# Designing a nanobody against a MazG domain protein

The target is NTP pyrophosphohydrolase MazG putative catalytic core domain-containing protein: MNQIQIGINEIAGARRLAEHCHRQALNAGWWNDPETGEPHELTPERFAQKLCLIHSEVSEAMEGHRKGLMDDKLPHRQMTEVELADAVIRIFDLGGRAGHDIIGAVIEKLAYNAERADHKPENRAAPGGKKY

The starting nanobody, numbered sequentially: QVQLVESGGGMVQPGGSLRLSCAASGFDSSKYGLSWVRRAPGKGPEWVSYINAGGSLLIYADSVKGRFTISRDNAKNTLYLQMNSLKPEDTALYYCARSSFLRPGANAYWGQGTQVTVSS

This is the structural model for those sequences.
Amino acid sequence: MNQIQIGINEIAGARRLAEHCHRQALNAGWWNDPETGEPHELTPERFAQKLCLIHSEVSEAMEGHRKGLMDDKLPHRQMTEVELADAVIRIFDLGGRAGHDIIGAVIEKLAYNAERADHKPENRAAPGGKKY
Amino acid sequence: QVQLVESGGGMVQPGGSLRLSCAASGFDSSKYGLSWVRRAPGKGPEWVSYINAGGSLLIYADSVKGRFTISRDNAKNTLYLQMNSLKPEDTALYYCARSSFLRPGANAYWGQGTQVTVSS
């Protein structure tokens, strides 16, 4: 049986990091109108904009991978590493704004994937089964 | 009536082992995540371990990880906690609970607990 073992502090630590990403964005004013200071509503359009910004970071990671680049700002790290980190920061910020428990969802999805694979071994081995 | 009945506690010397059981009745335990929670003398409750309904996700307090093993037998509606390498700080009243660390809330039910005492 595939089992996932996680410590309570690992989960709590990951949640605190996700909360920090959102708090930093709030403190920097990224969720406020720059002229009036009024809080932005999370409209469907703004949600979509934030999703596009996450995509843009992944696209930058792909470019860094294709070109073998190091990051300009953190030159000791590969560009792919930094751009993927930027995507994660944006995911945690949007999740925090939207009231999503991204870490809890990741853990539940990992458990779901483990149960599915363990529950149907012939399905994974059969032609057309998911191997990735 | 929903019942959770713990057993298997006792006195043991440091380094010893015990296996706790929790017999569930009055509900289908296979549909719920189950937990062990302990209360040491003079302290509030502490989450020890959690196992999800399917048995694929195990969560442990850092202080017990590697020493304690949670498991379940859904056919018998029973939850287990194998405790190895016991230490005096593991001394507590141990409760079985229908609850989840991932979705904190009021525990649905607690039994009276089973006492574990670790001393020389």

All structures and binding effects here are computed predictions, not laboratory measurements.

## CDR2 and CDR3 at the target's helices

Problem 1. Do S56W and I59M in the binder's CDR2 make it bind better?

Solution. No, predicted binding is far worse, so the starting design remains the baseline. Ser56 hydrogen-bonds to target Ile4, Ala111 and Glu115, while Ile59 rests against target Ile8 and Ile11. The variant has no reliable bound position. Tryptophan may crowd the serine's site, but the methionine could also be responsible.

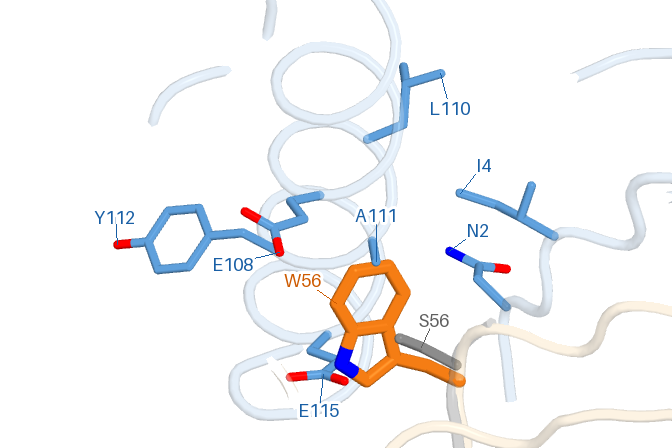
S56W overlaid on the earlier pose near target Ile4, Ala111 and Glu115, with the old side chain gray, the new one orange and target residues blue. The close-ups each come from a single predicted structure, whose polar contacts are dashed; only those that persist from model to model count as bonds in the text.

Problem 2. Does L102F in CDR3 bring stronger binding than the baseline's?

Solution. No, modelled binding is about the same, and the baseline stands. Leu102 touches target Ile107, and the larger phenylalanine also reaches Gly104 and Glu108. Broader contact alone does not guarantee a gain.

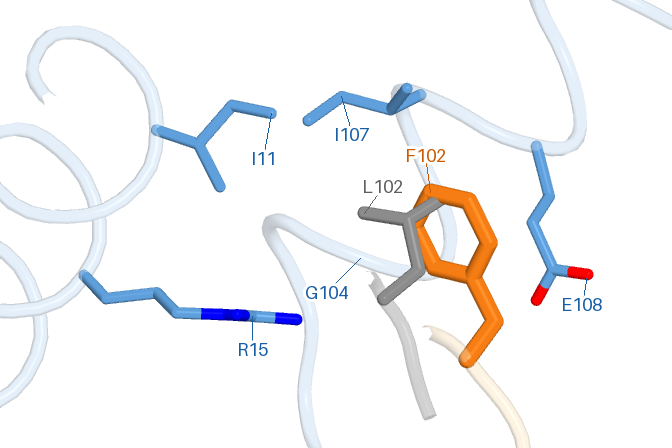
L102F beside target Gly104, Ile107 and Glu108.

Problem 3. Are G54S and S56H in CDR2, together with L102F, good or bad news for binding?

Solution. Good news: predicted binding improves, and this variant becomes the baseline. Ser54 settles against target Glu115, which glycine only grazes. His56 keeps the backbone bond to target Ile4 and trades serine's other hydrogen bonds for one to Asp118, while lying against Met1, Ala114 and Glu115. Its polar ring plausibly suits this acidic patch. Phe102 repeats its contacts from trial 2, so the CDR2 changes probably matter, though neither is isolated.

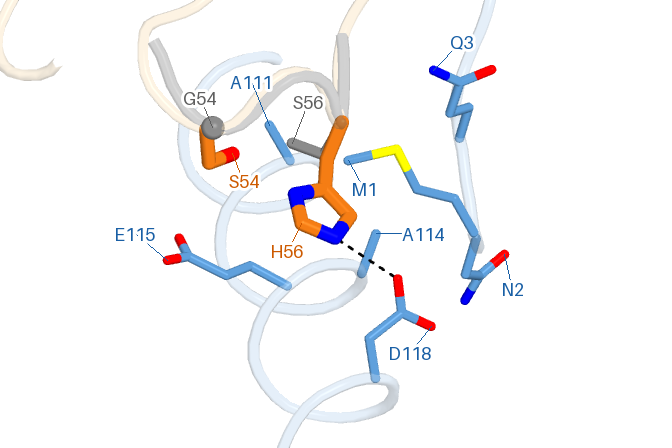
S56H and G54S near target Met1, Ala114, Glu115 and Asp118.

Problem 4. Is the effect of S54N with F102Y on affinity enhancing, neutral or detrimental?

Solution. Strongly detrimental, by prediction, and neither change is kept. In the baseline, Ser54 meets target Glu115 and Phe102 covers target Gly104, Ile107 and Glu108. Both replacements add polar bulk, but the variant's placement is too uncertain to show which interferes.

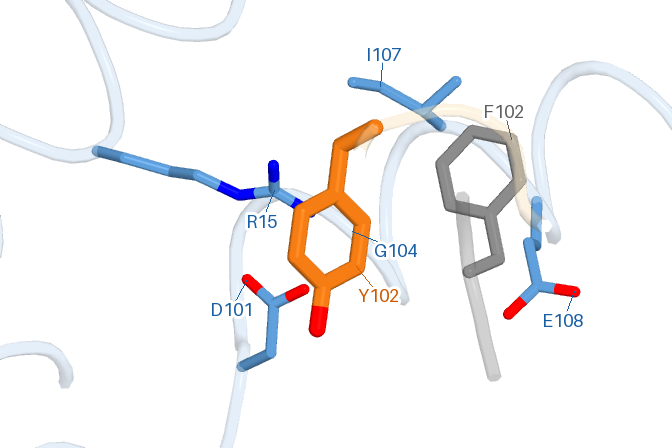
F102Y overlaid on the earlier pose near target Gly104, Ile107 and Glu108.

## In and around CDR2

Problem 5. Do D28T in CDR1, L57I in CDR2 and A106I in CDR3 improve binding?

Solution. No, computed binding falls sharply, and the baseline stays. Leu57 nestles among target Ile4, Ile6, Ile107 and Ala111, whereas binder Asp28 and Ala106 make no lasting contact. No dependable complex emerges. Isoleucine branches closer to the backbone and may fit that hydrophobic cluster poorly, although the other changes could disturb the loops.

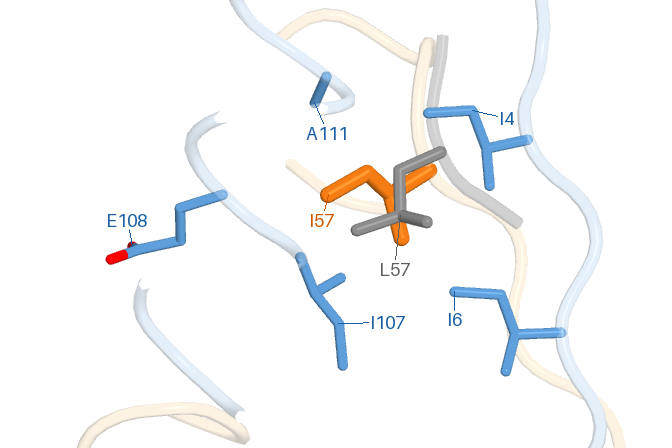
L57I among target Ile4, Ile6, Ile107 and Ala111.

Problem 6. Do L57R, L58N and F102Y yield stronger binding than the baseline's?

Solution. No, binding is predicted to weaken greatly, and all are dropped. Leu58 lies against target Gln3 and Gln5 and pairs its backbone with Ile4 and Ile6. The variant cannot be placed reliably. Burying arginine's charge in Leu57's hydrophobic site is probably costly, but this trial cannot apportion the loss.

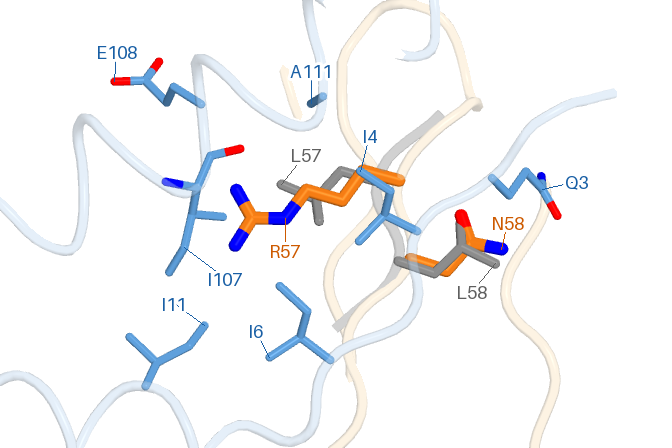
L57R and L58N overlaid on the earlier pose near target Gln3, Ile4, Ile6 and Ile107.

Problem 7. Are H56W and I59F, with R103Y in CDR3, good or bad news?

Solution. Very bad news for modelled binding, so the baseline holds. The changes replace His56, which bonds to target Asp118, and Ile59, which meets target Ile8 and Ile11. Binder Arg103 has no steady partner here. The larger CDR2 side chains may not fit, though there is no trustworthy bound structure to confirm this.

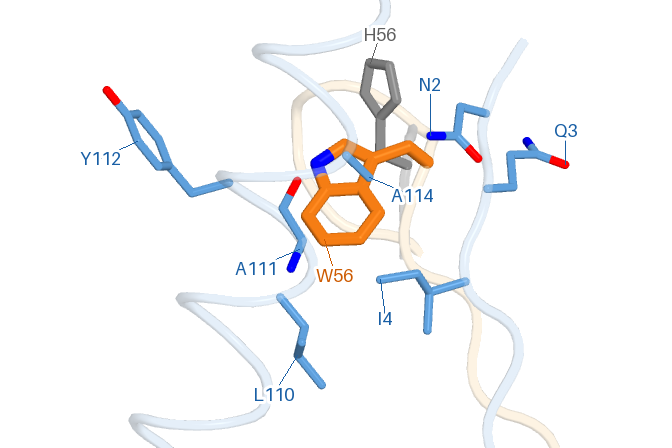
H56W overlaid on the earlier pose near target Ile4, Ala111 and Ala114.

Problem 8. How would you classify A53P in CDR2: enhancing, neutral or detrimental?

Solution. Neutral in predicted affinity, and it is not adopted. Neither alanine nor proline holds a target contact here, and the loop seems to tolerate proline's rigidity.

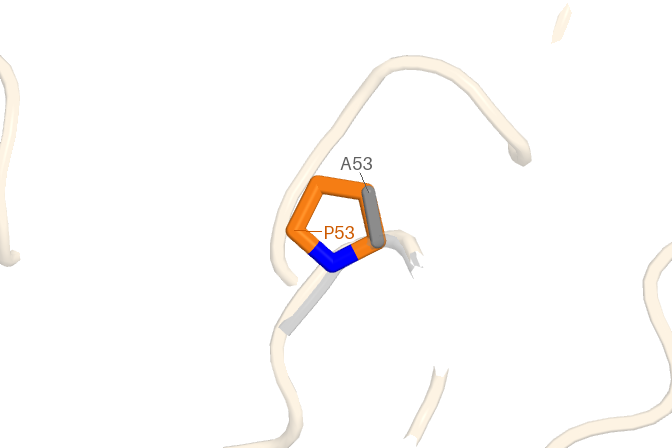
A53P, with no target residue close enough to draw.

Problem 9. Do S54A, G55A and R103K make the nanobody bind better?

Solution. No, it is expected to bind worse, and the baseline remains. Ala54 loses serine's contact with target Glu115 and only brushes Met1, while binder His56 loses target Ala114. Position 55 keeps its backbone bond to target Gln3, and position 103 still has no steady partner. A small shift in the CDR2 turn could explain the loss.

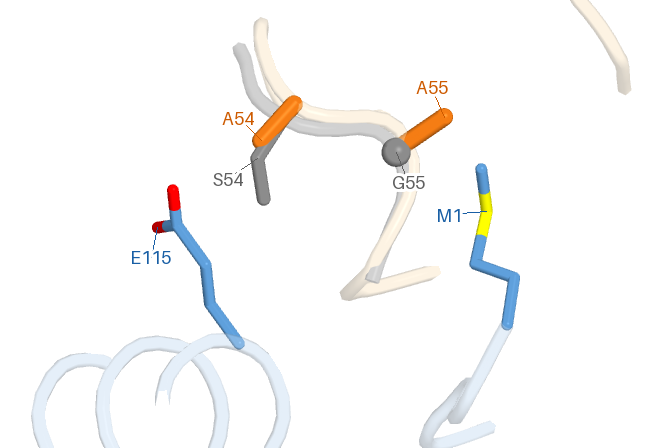
G55A and S54A near target Met1 and Glu115.

## The base of CDR3 and the CDR2 strand

Problem 10. Does S99L in CDR3 bring about stronger binding?

Solution. Yes, stronger binding is predicted, and Leu99 joins the baseline. Neither residue steadily touches the target, and binder Ser54 even loses its packing against target Glu115. The contacts do not explain this gain.

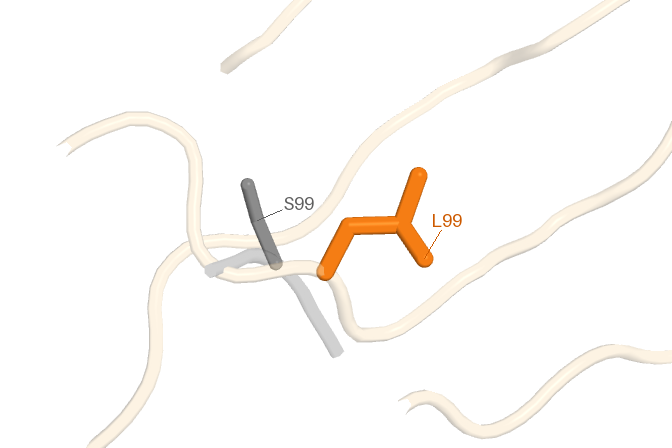
S99L, with no target residue near enough to show.

Problem 11. Are N52S, H56G and I59Y in CDR2 good or bad news for binding?

Solution. Bad news: computed binding is far worse, and none is kept. Asn52 only grazes target Ala111, but glycine removes the ring that meets target Met1, Ala114 and Glu115, and tyrosine adds bulk where Ile59 meets target Ile8 and Ile11. Either could explain why the variant finds no convincing position.

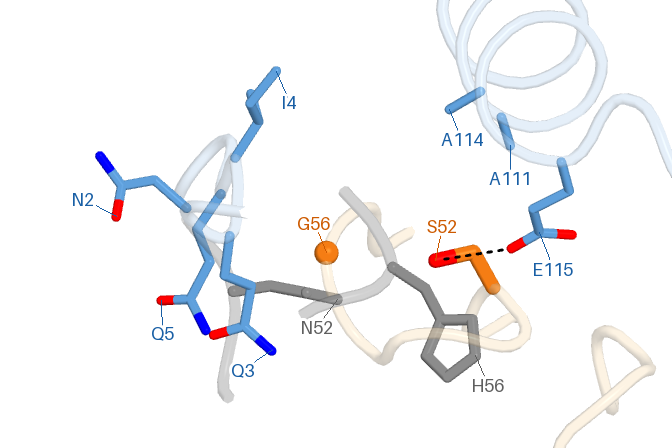
H56G and N52S near target Ile4, Ala111, Ala114 and Glu115.

Problem 12. Is L57T enhancing, neutral or detrimental for affinity?

Solution. Severely detrimental in the prediction, so Leu57 stays. This change alone leaves the complex without a dependable arrangement. Threonine is shorter, polar and branched near the backbone, so it probably cannot fill leucine's space among target Ile4, Ile6, Ile107 and Ala111. The isoleucine and arginine trials also fit a need for both shape and hydrophobicity.

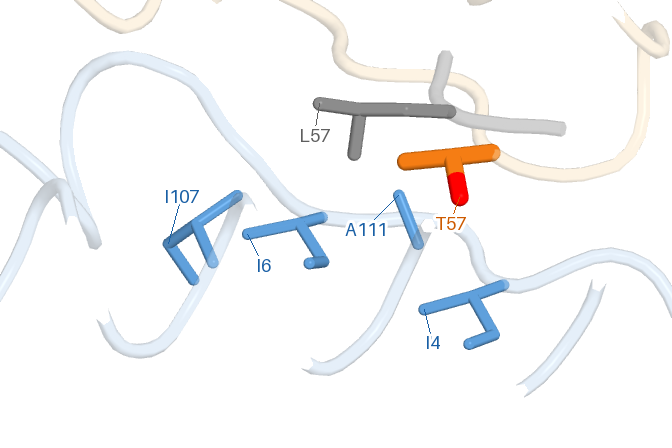
L57T among target Ile4, Ile6, Ile107 and Ala111.

Problem 13. Do N52M, H56V and I59Y improve binding?

Solution. No, modelled binding drops steeply, and the baseline is unchanged. Valine cannot reproduce His56's side-chain bond to target Asp118, tyrosine may crowd target Ile8 and Ile11, and methionine lengthens a side chain near target Ala111. With no reliable placement, the cause stays unresolved.

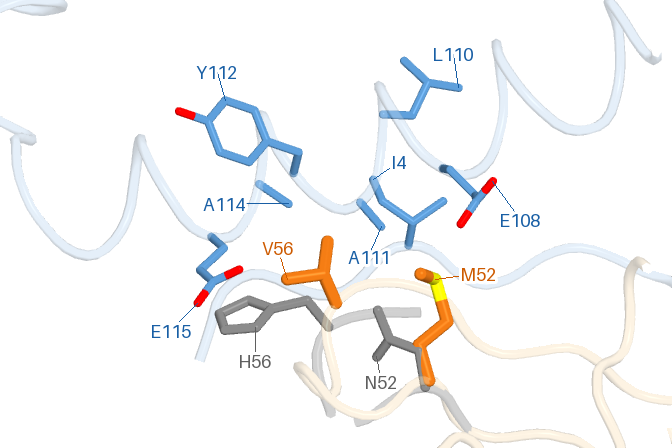
H56V and N52M overlaid on the earlier pose near target Ile4, Ala111 and Glu115.

## The CDR3 rings and the edges of CDR2

Problem 14. Does F102Y alone give stronger binding than the baseline's?

Solution. No, predicted binding is much weaker, and Phe102 stays. Tyrosine keeps contact with target Glu108 but loses Gly104 and Ile107, and a new contact between binder Tyr60 and target Gln5 does not compensate. The added hydroxyl probably stops the ring from lying against the helix, which may also contribute to trials 4 and 6.

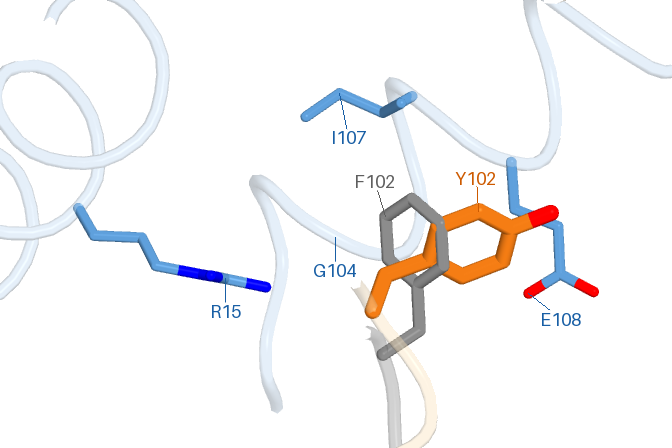
F102Y beside target Arg15, Gly104, Ile107 and Glu108.

Problem 15. Is L58T in CDR2 good or bad news?

Solution. Bad news, with a large predicted loss in binding, so Leu58 is retained. Threonine preserves the backbone bonds to target Ile4 and Ile6 and still touches Gln3, but loses Gln5. Strand pairing apparently needs support from a side chain long enough to cover the neighboring strand.

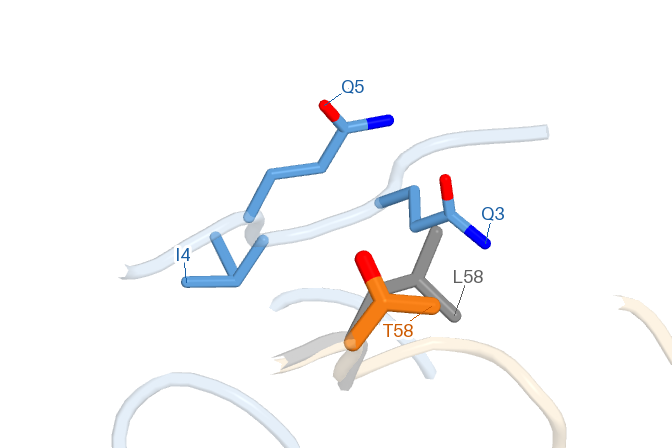
L58T beside target Gln3, Ile4 and Gln5.

Problem 16. Are S100D and F101Y in CDR3 together enhancing, neutral or detrimental?

Solution. Enhancing for computed affinity, and both enter the baseline. Phe101 touches only target Ile11 at this stage, whereas Tyr101 also covers Ile8. Binder Asp62 gains hydrogen bonds to the backbone of target Ile8 and Asn9, while position 100 has no steady contact before or after. The binder may sit better on this helix, but neither change can be credited alone.

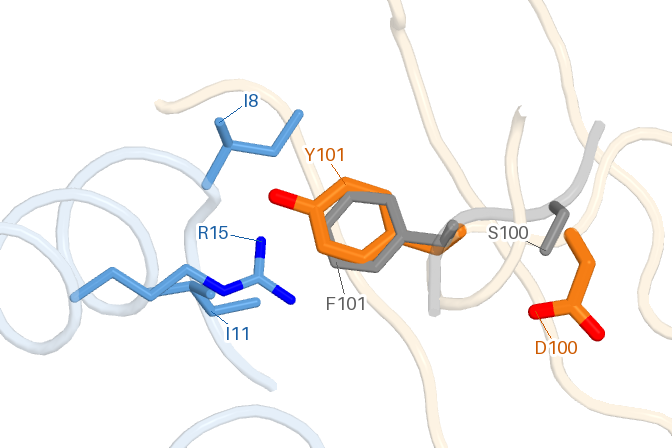
F101Y and S100D near target Ile8, Ile11 and Arg15.

Problem 17. Do N52V and G55L in CDR2 make the nanobody bind better?

Solution. No, it is predicted to bind worse, and neither is kept. Val52 loses asparagine's faint touch on target Ala111. Leu55 keeps the backbone bond to target Gln3 and adds contact with Met1. These contacts hardly explain the decline, though the turn may prefer a flexible glycine, which would also fit trial 9.

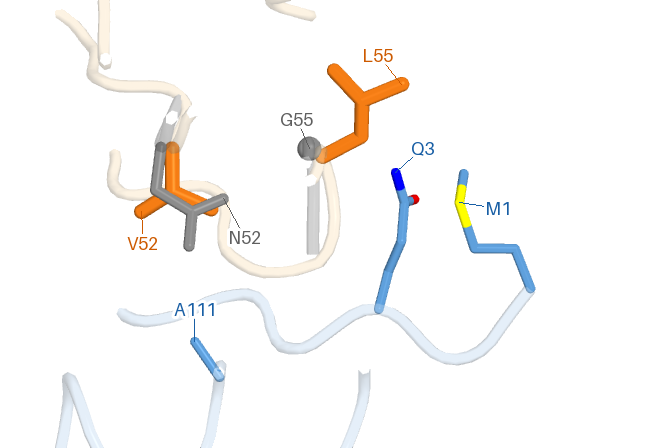
G55L and N52V near target Met1, Gln3 and Ala111.

## The whole interface

The best design carries G54S, S56H, S99L, S100D, F101Y and L102F. It is predicted to bind far better than the start, with a confidently modelled interface.

Its sequence: QVQLVESGGGMVQPGGSLRLSCAASGFDSSKYGLSWVRRAPGKGPEWVSYINASGHLLIYADSVKGRFTISRDNAKNTLYLQMNSLKPEDTALYYCARLDYFRPGANAYWGQGTQVTVSS

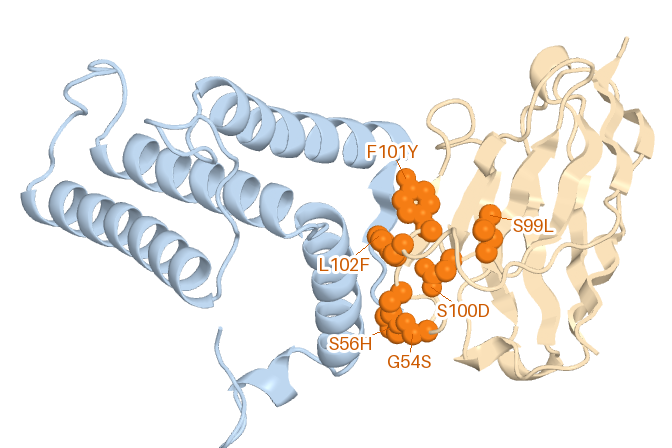
The final complex, with the target pale blue, the binder pale orange and side chains that differ from the start as orange spheres.

The predictions favor a binder that pairs its backbone with the target's N-terminal strand: Gly55, His56, Leu58 and Tyr60 bond along target Gln3 to Ile8. Leucine is preferred at 57, between that strand and the helix bearing target Ile107, and at 58, over target Gln3 and Gln5. The polar ring of His56 suits the surface around target Ala114 and Glu115, although its bond to Asp118 is absent from the final model.

Binder Trp47, Ile59 and Tyr101 cover the hydrophobic patch at target Ile8 and Ile11, and Phe102 lays a nonpolar ring against target Gly104, Ile107 and Glu108. Around them, binder Asp62 bonds to target Asn9, while binder Lys65 and Arg103 form salt bridges with target Glu10 and Glu108, respectively. Leu99 is favored without steady contact.

The predictions most clearly disfavor threonine at 57 or 58 and tyrosine at 102. On weaker evidence, from combined changes, they also argue against replacing Gly55, enlarging Ile59, or putting tryptophan, glycine or valine at 56.